Client: The target is the cell division protein BolA from Gammaproteobacteria, and the binder is a nanobody.

Target sequence: MSPEDLQTLLEEKLAHCQVSVDGDGYKYEITVVTDEFEGLNPVKRQQYVYAALNEKITDGSVHAVTIKTYTQAQWAQQQS

Starting nanobody: QVQLVESGGGLVQAGGSLRLSCAASGFDLIILLSGWYRQAPGKQRELVAAINLDGETKYADFVKGRFTISRGNAKNTVYLQMNSLSVEDTAVYYCATLAYPKEIEYSRLYWGQGTQVTVSS

Where is the site?

Consultant: It spans a helical face of BolA, including P42, V43, Q46, Q47, Y50, I57 and T58, a loop bearing H63, and the strand from A64 to K68. Numbering is sequential along each chain, with no antibody scheme. All structures here are modelled, so every effect on binding is a prediction rather than a measurement.

Client: Binder L32 in CDR1 grazes target V43, Q46, Q47 and Y50, and N52 in CDR2 grazes target Y50. Would L32D+N52R be a step backward?

Consultant: Yes, predicted binding worsens greatly, and no reliable pose emerges. Placing two charges near a partly hydrophobic face may be costly, though their effects cannot be separated.

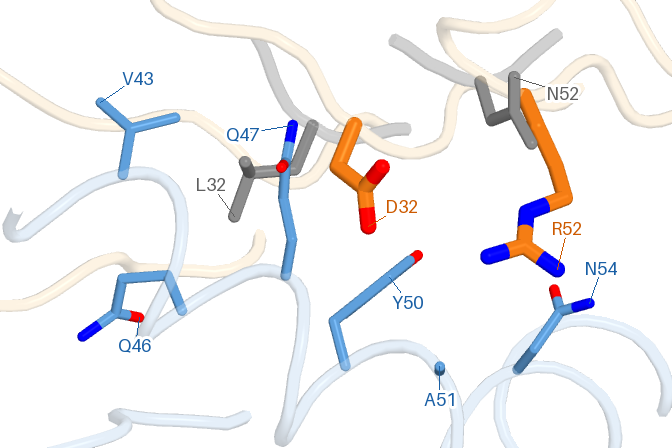
L32D+N52R near target V43, Q46, Q47 and Y50, with old side chains gray, new ones orange and target residues blue. In every panel, a dashed line is a polar contact in that particular model; the text goes by what most predictions agree on, which may be fewer bonds.

Client: In CDR3, R108 hydrogen-bonds to target T66. Is complex formation favoured or disfavoured by R108Y?

Consultant: Disfavoured in the model, with no dependable pose. A rigid ring may fit beside the target strand less easily than flexible arginine.

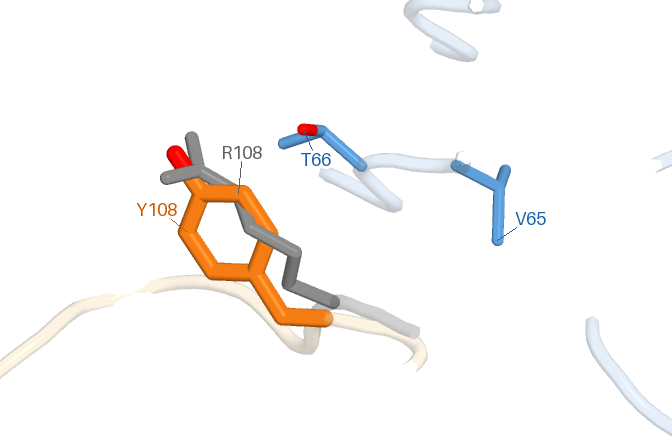
R108Y beside target V65 and T66.

Client: Binder Y106 rests against target T66 and K68, while S107 hydrogen-bonds to target Q46 and pairs backbones with target I67. Would Y106E+S107Y likely compromise the hold?

Consultant: Yes, the predicted hold is far weaker and the placement uncertain. Glutamate may sacrifice packing, while tyrosine may crowd the serine's space.

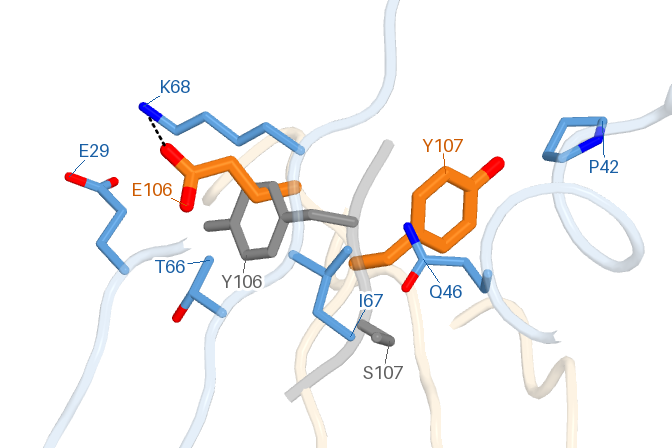
Y106E+S107Y with target Q46, T66, I67 and K68.

Client: S107W+R108I replaces the side chains bonding to target Q46 and T66. Does it improve complementarity?

Consultant: No, computed binding is much worse. No trustworthy pose shows why, but tryptophan is plausibly too large where the two backbones meet.

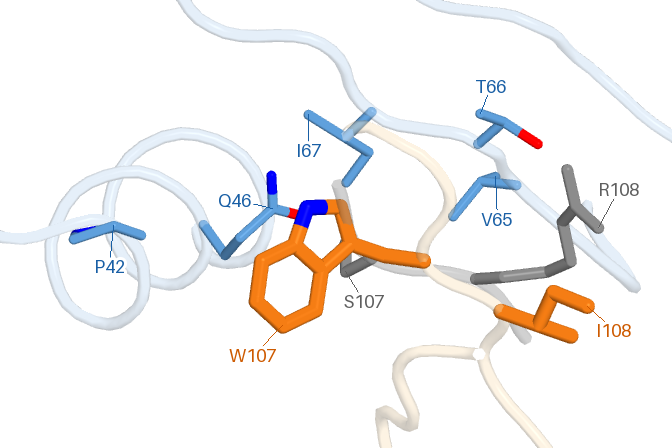
S107W+R108I with target Q46, V65, T66 and I67.

Client: Would L32F+R108V be a step backward? It alters the leucine skimming the target helix and the arginine bonded to target T66.

Consultant: Yes, a large one by prediction, leaving no convincing pose. Phenylalanine could crowd the helix, and valine's side chain cannot hydrogen-bond; either might matter.

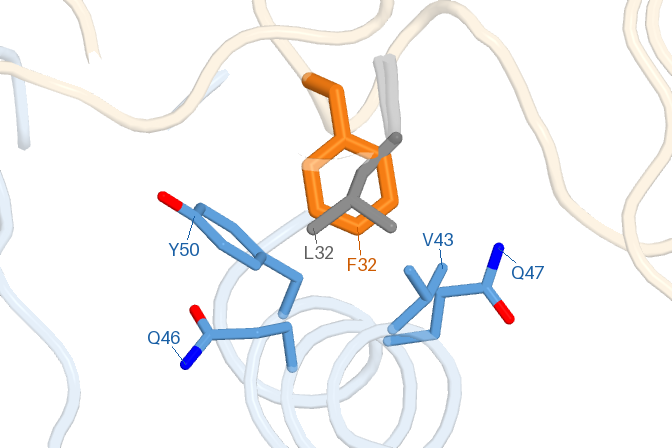
L32F facing target V43, Q46, Q47 and Y50.

Client: In CDR3, Y100 lies against target P42 and Q46, and Y106 against target T66 and K68. Is complex formation favoured by Y100W+Y106F?

Consultant: It is predicted to be disfavoured, and the geometry is unresolved. Keeping both positions aromatic is apparently not enough.

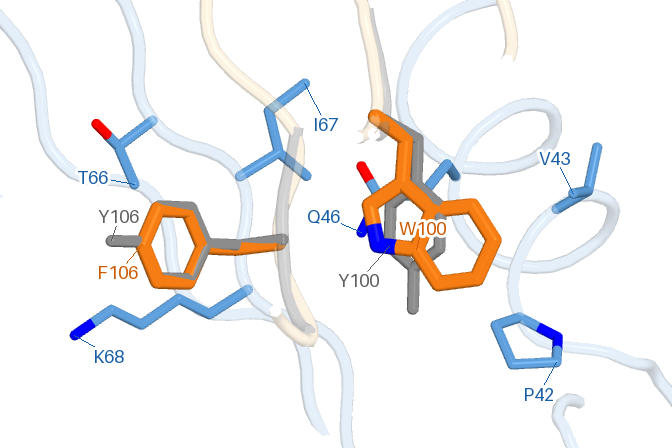
Y100W+Y106F with target P42, Q46, T66 and K68.

Client: Would S107M alone, at the serine bonded to target Q46 and I67, likely compromise the hold?

Consultant: Yes, the expected hold weakens, with no settled pose. This isolates position 107 and suggests that serine's small size, its hydroxyl or both matter.

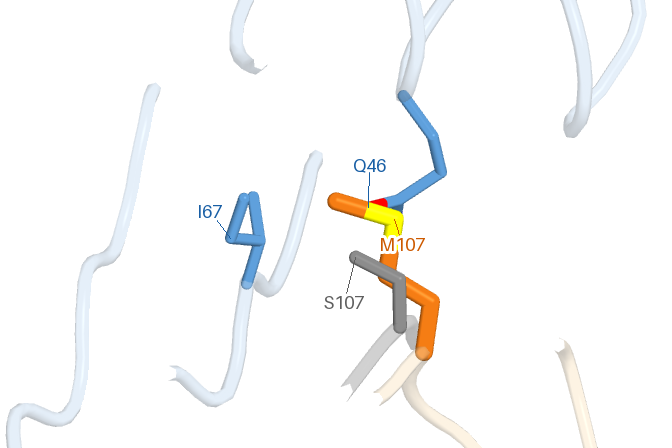
S107M beside target Q46 and I67.

Client: L32I+S107K+R108Y changes a light contact with the target helix and the residues bonding to target Q46, I67 and T66. Does complementarity improve?

Consultant: No, predicted binding falls sharply, and the new contacts are unclear. R108Y is already unfavourable alone, and a long lysine at 107 may add crowding.

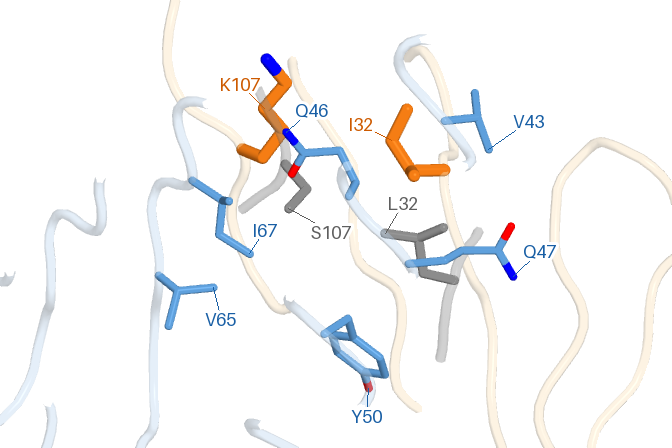
L32I+S107K with target Q46, Y50, V65 and I67.

Client: Binder E105 brushes target Q46, close to the hydrogen bonds made by S107 and R108. Would E105H+S107H+R108P be a step backward?

Consultant: Yes, modelled binding is far worse, without a credible pose. Histidine at 107 adds bulk, and proline may distort the stretch that pairs with the target strand. The starting nanobody remains the running best.

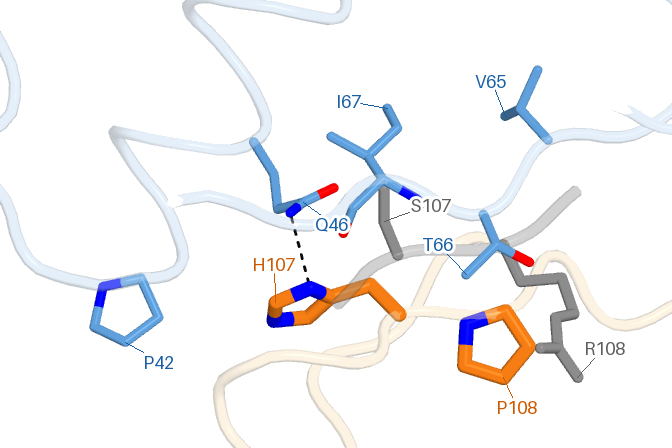
S107H+R108P near target Q46, V65, T66 and I67.

Client: Binder I104 has no lasting target contact, and E105 has only that brush with Q46. Is complex formation favoured or disfavoured by I104L+E105G?

Consultant: Favoured, by prediction, and this becomes the running best. Neither new residue touches the target steadily, and binder R45 loses its hydrogen bond to target H63, so contacts don't explain the gain. Glycine might let CDR3 bend more comfortably, but its effect is not isolated.

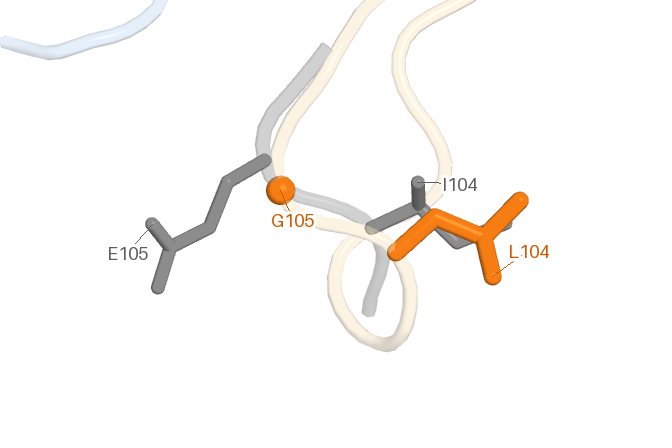
I104L+E105G, with no target residue near enough to draw.

Client: K58 in CDR2 makes no steady contact, while binder Y100 leans on target P42 and Q46. Would K58S+Y100M likely compromise the hold?

Consultant: Yes, the computed hold loosens, so the pair is dropped. M100 keeps target P42 but loses Q46, S58 stays unengaged, and binder L53 picks up target V43. Methionine probably covers the helix less well than a broad ring.

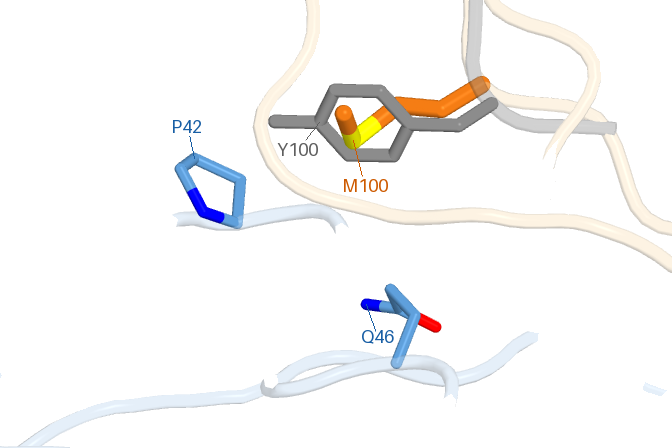
Y100M beside target P42 and Q46.

Client: P101 in CDR3 has no persistent contact with BolA. Does P101L improve complementarity?

Consultant: Predicted binding improves, and P101L joins the running best. Leucine makes no steady contact either, but binder L109 settles against target H63 while binder I30 eases off target V43. The benefit may be indirect, from releasing proline's constraint on the loop.

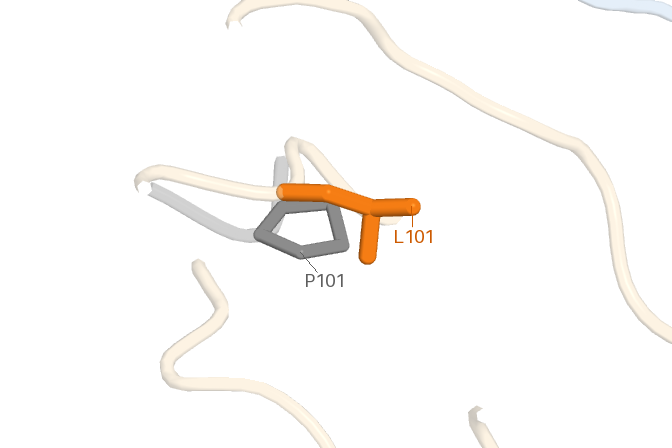
P101L, with no target residue close enough to show.

Client: Binder Y100 now covers target P42, V43 and Q46, and Y106 still meets target T66 and K68. Would Y100T+Y106W be a step backward?

Consultant: Yes, binding worsens in the model. T100 only skims target V43 and Q46, W106 keeps just K68, and binder L98 loses target I67. The reduced packing seems to outweigh a new hydrogen bond from the binder's G105 backbone to target Q46.

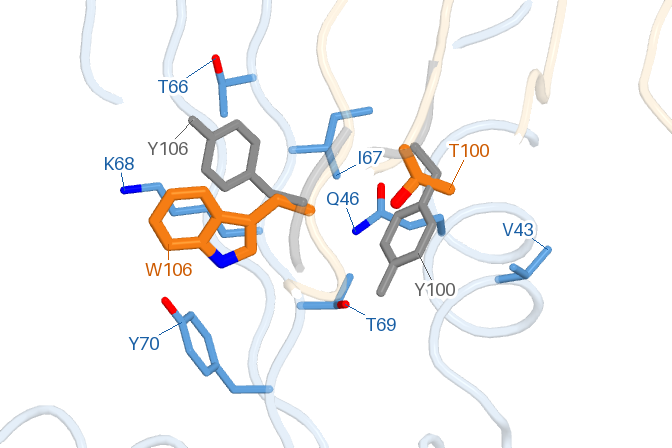
Y100T+Y106W with target V43, Q46, T66 and K68.

Client: Is complex formation favoured or disfavoured by Y106L, which removes the ring lying on target T66 and K68?

Consultant: Neither; it is predicted to be about the same, and the running best stands. Leucine touches both residues too, suggesting that this contact needs no aromatic ring.

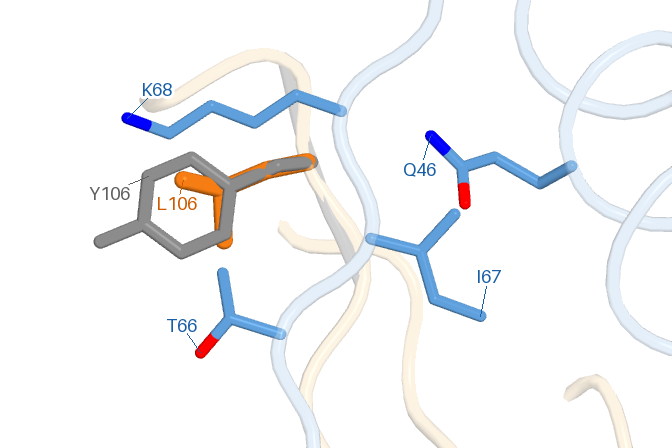
Y106L against target T66 and K68.

Client: L33 in CDR1, initially against target Y50, now only grazes target N54. Would L33M+Y106L, including that same swap over target T66 and K68, likely compromise the hold?

Consultant: Unlikely; the hold is expected to tighten, and both mutations are carried forward. M33 reaches target Y50, while L106 keeps T66 and K68. Since Y106L alone is neutral, methionine probably supplies the gain, its flexible chain fitting against the aromatic ring.

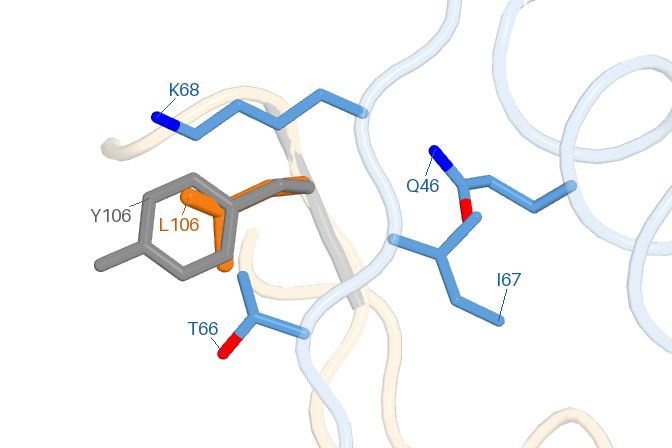
Y106L near target Q46, T66, I67 and K68.

Client: Binder I30 lightly touches target V43, and R108 still bonds to target T66. Does I30V+R108E improve complementarity?

Consultant: No, computed binding is essentially unchanged, so the pair is not kept. V30 nestles against target V43, and E108 touches T66 without the hydrogen bond. The effects may be small or may cancel.

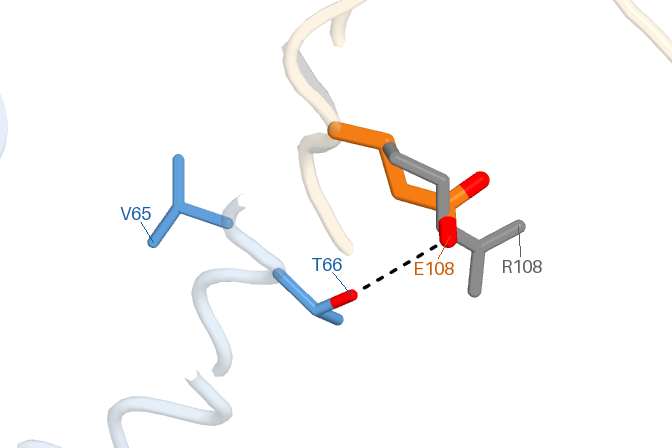
R108E beside target V65 and T66.

Client: Binder D28 has no steady contact, I30 grazes target V43, and N52 grazes target Y50. Would D28E+I30V+N52D be a step backward?

Consultant: No, a predicted step forward, giving a new running best. V30 sits against target V43, E28 stays unengaged, and D52 still skims Y50. Binder K58 gains a hydrogen bond to target T58, while binder W111 loses its packing against target H63. D52 might help orient K58, but no single mutation can take the credit.

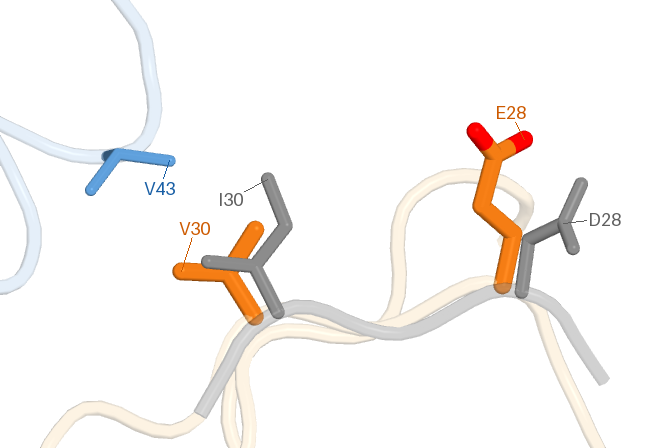
D28E+I30V with target V43.

Client: Is complex formation favoured or disfavoured by R108E alone, replacing the arginine bonded to target T66?

Consultant: Neither, as modelled, so arginine stays. Glutamate again trades the hydrogen bond for packing on T66, suggesting that positive charge is dispensable here.

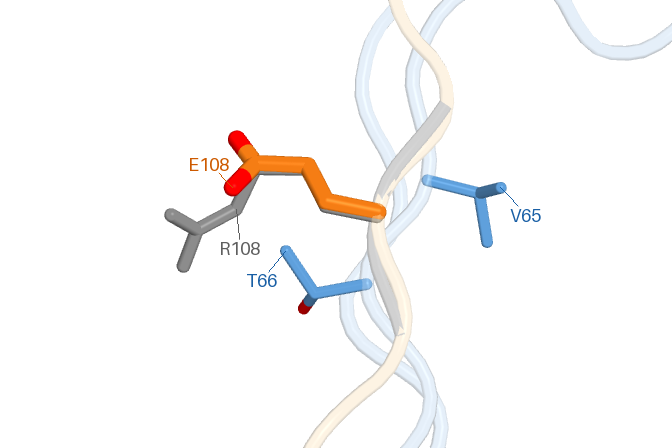
R108E next to target V65 and T66.

Client: Would R108S, shortening that same partner of target T66, likely compromise the hold?

Consultant: Unlikely; the predicted hold stays about the same, and the running best is unchanged. S108 hydrogen-bonds to the backbone of target V65, perhaps making up for the lost arginine bond and for binder L106 slipping off T66.

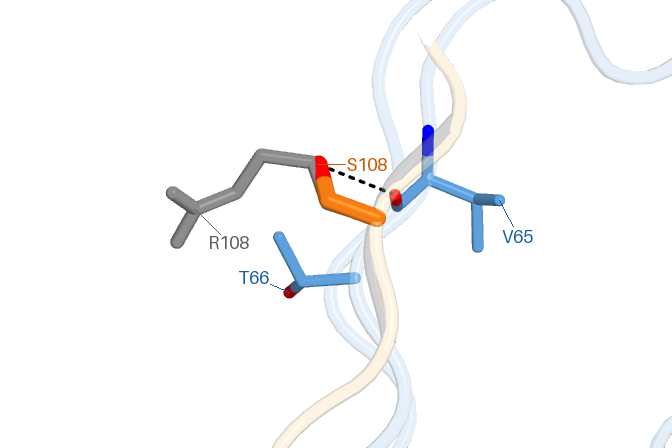
R108S alongside target V65 and T66.

Client: Which design is best overall?

Consultant: The one carrying D28E+I30V+L33M+N52D+P101L+I104L+E105G+Y106L. It is predicted to bind far better than the start, with a confidently modelled interface.

Final sequence: QVQLVESGGGLVQAGGSLRLSCAASGFELVILMSGWYRQAPGKQRELVAAIDLDGETKYADFVKGRFTISRGNAKNTVYLQMNSLSVEDTAVYYCATLAYLKELGLSRLYWGQGTQVTVSS

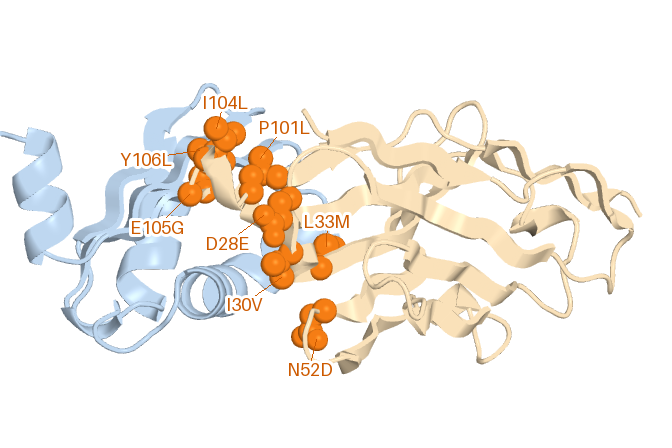
The whole final complex, with the target pale blue, the binder pale orange and side chains that differ from the start as orange spheres.

Client: What does this target want from a binder?

Consultant: The predictions favour a CDR3 that pairs with the target strand, through backbone bonds from S107 to target I67 and from L109 to target V65. Serine suits 107, where it also bonds to target Q46. Leucine or tyrosine serves at 106, over target T66 and K68. In the later designs, 108 accepts arginine, glutamate or serine, all polar.

On the helical face, they favour hydrophobic cover: tyrosine at 100 over target P42, V43 and Q46, methionine at 33 against target Y50 and I57, and valine at 30 on target V43, although valine's own benefit is unproven. Binder L98 bridges target Y50 and I67, and framework Y37, L47 and W111 engage target I57, T58 and H63 respectively, but none of these is varied.

They argue against larger residues at 107 and tyrosine at 108. Replacing L32 or Y100 also looks risky, though that evidence comes only from combined mutations. Positions 101, 104 and 105 offer room for change, where predicted gains may come from loop shape rather than direct contact.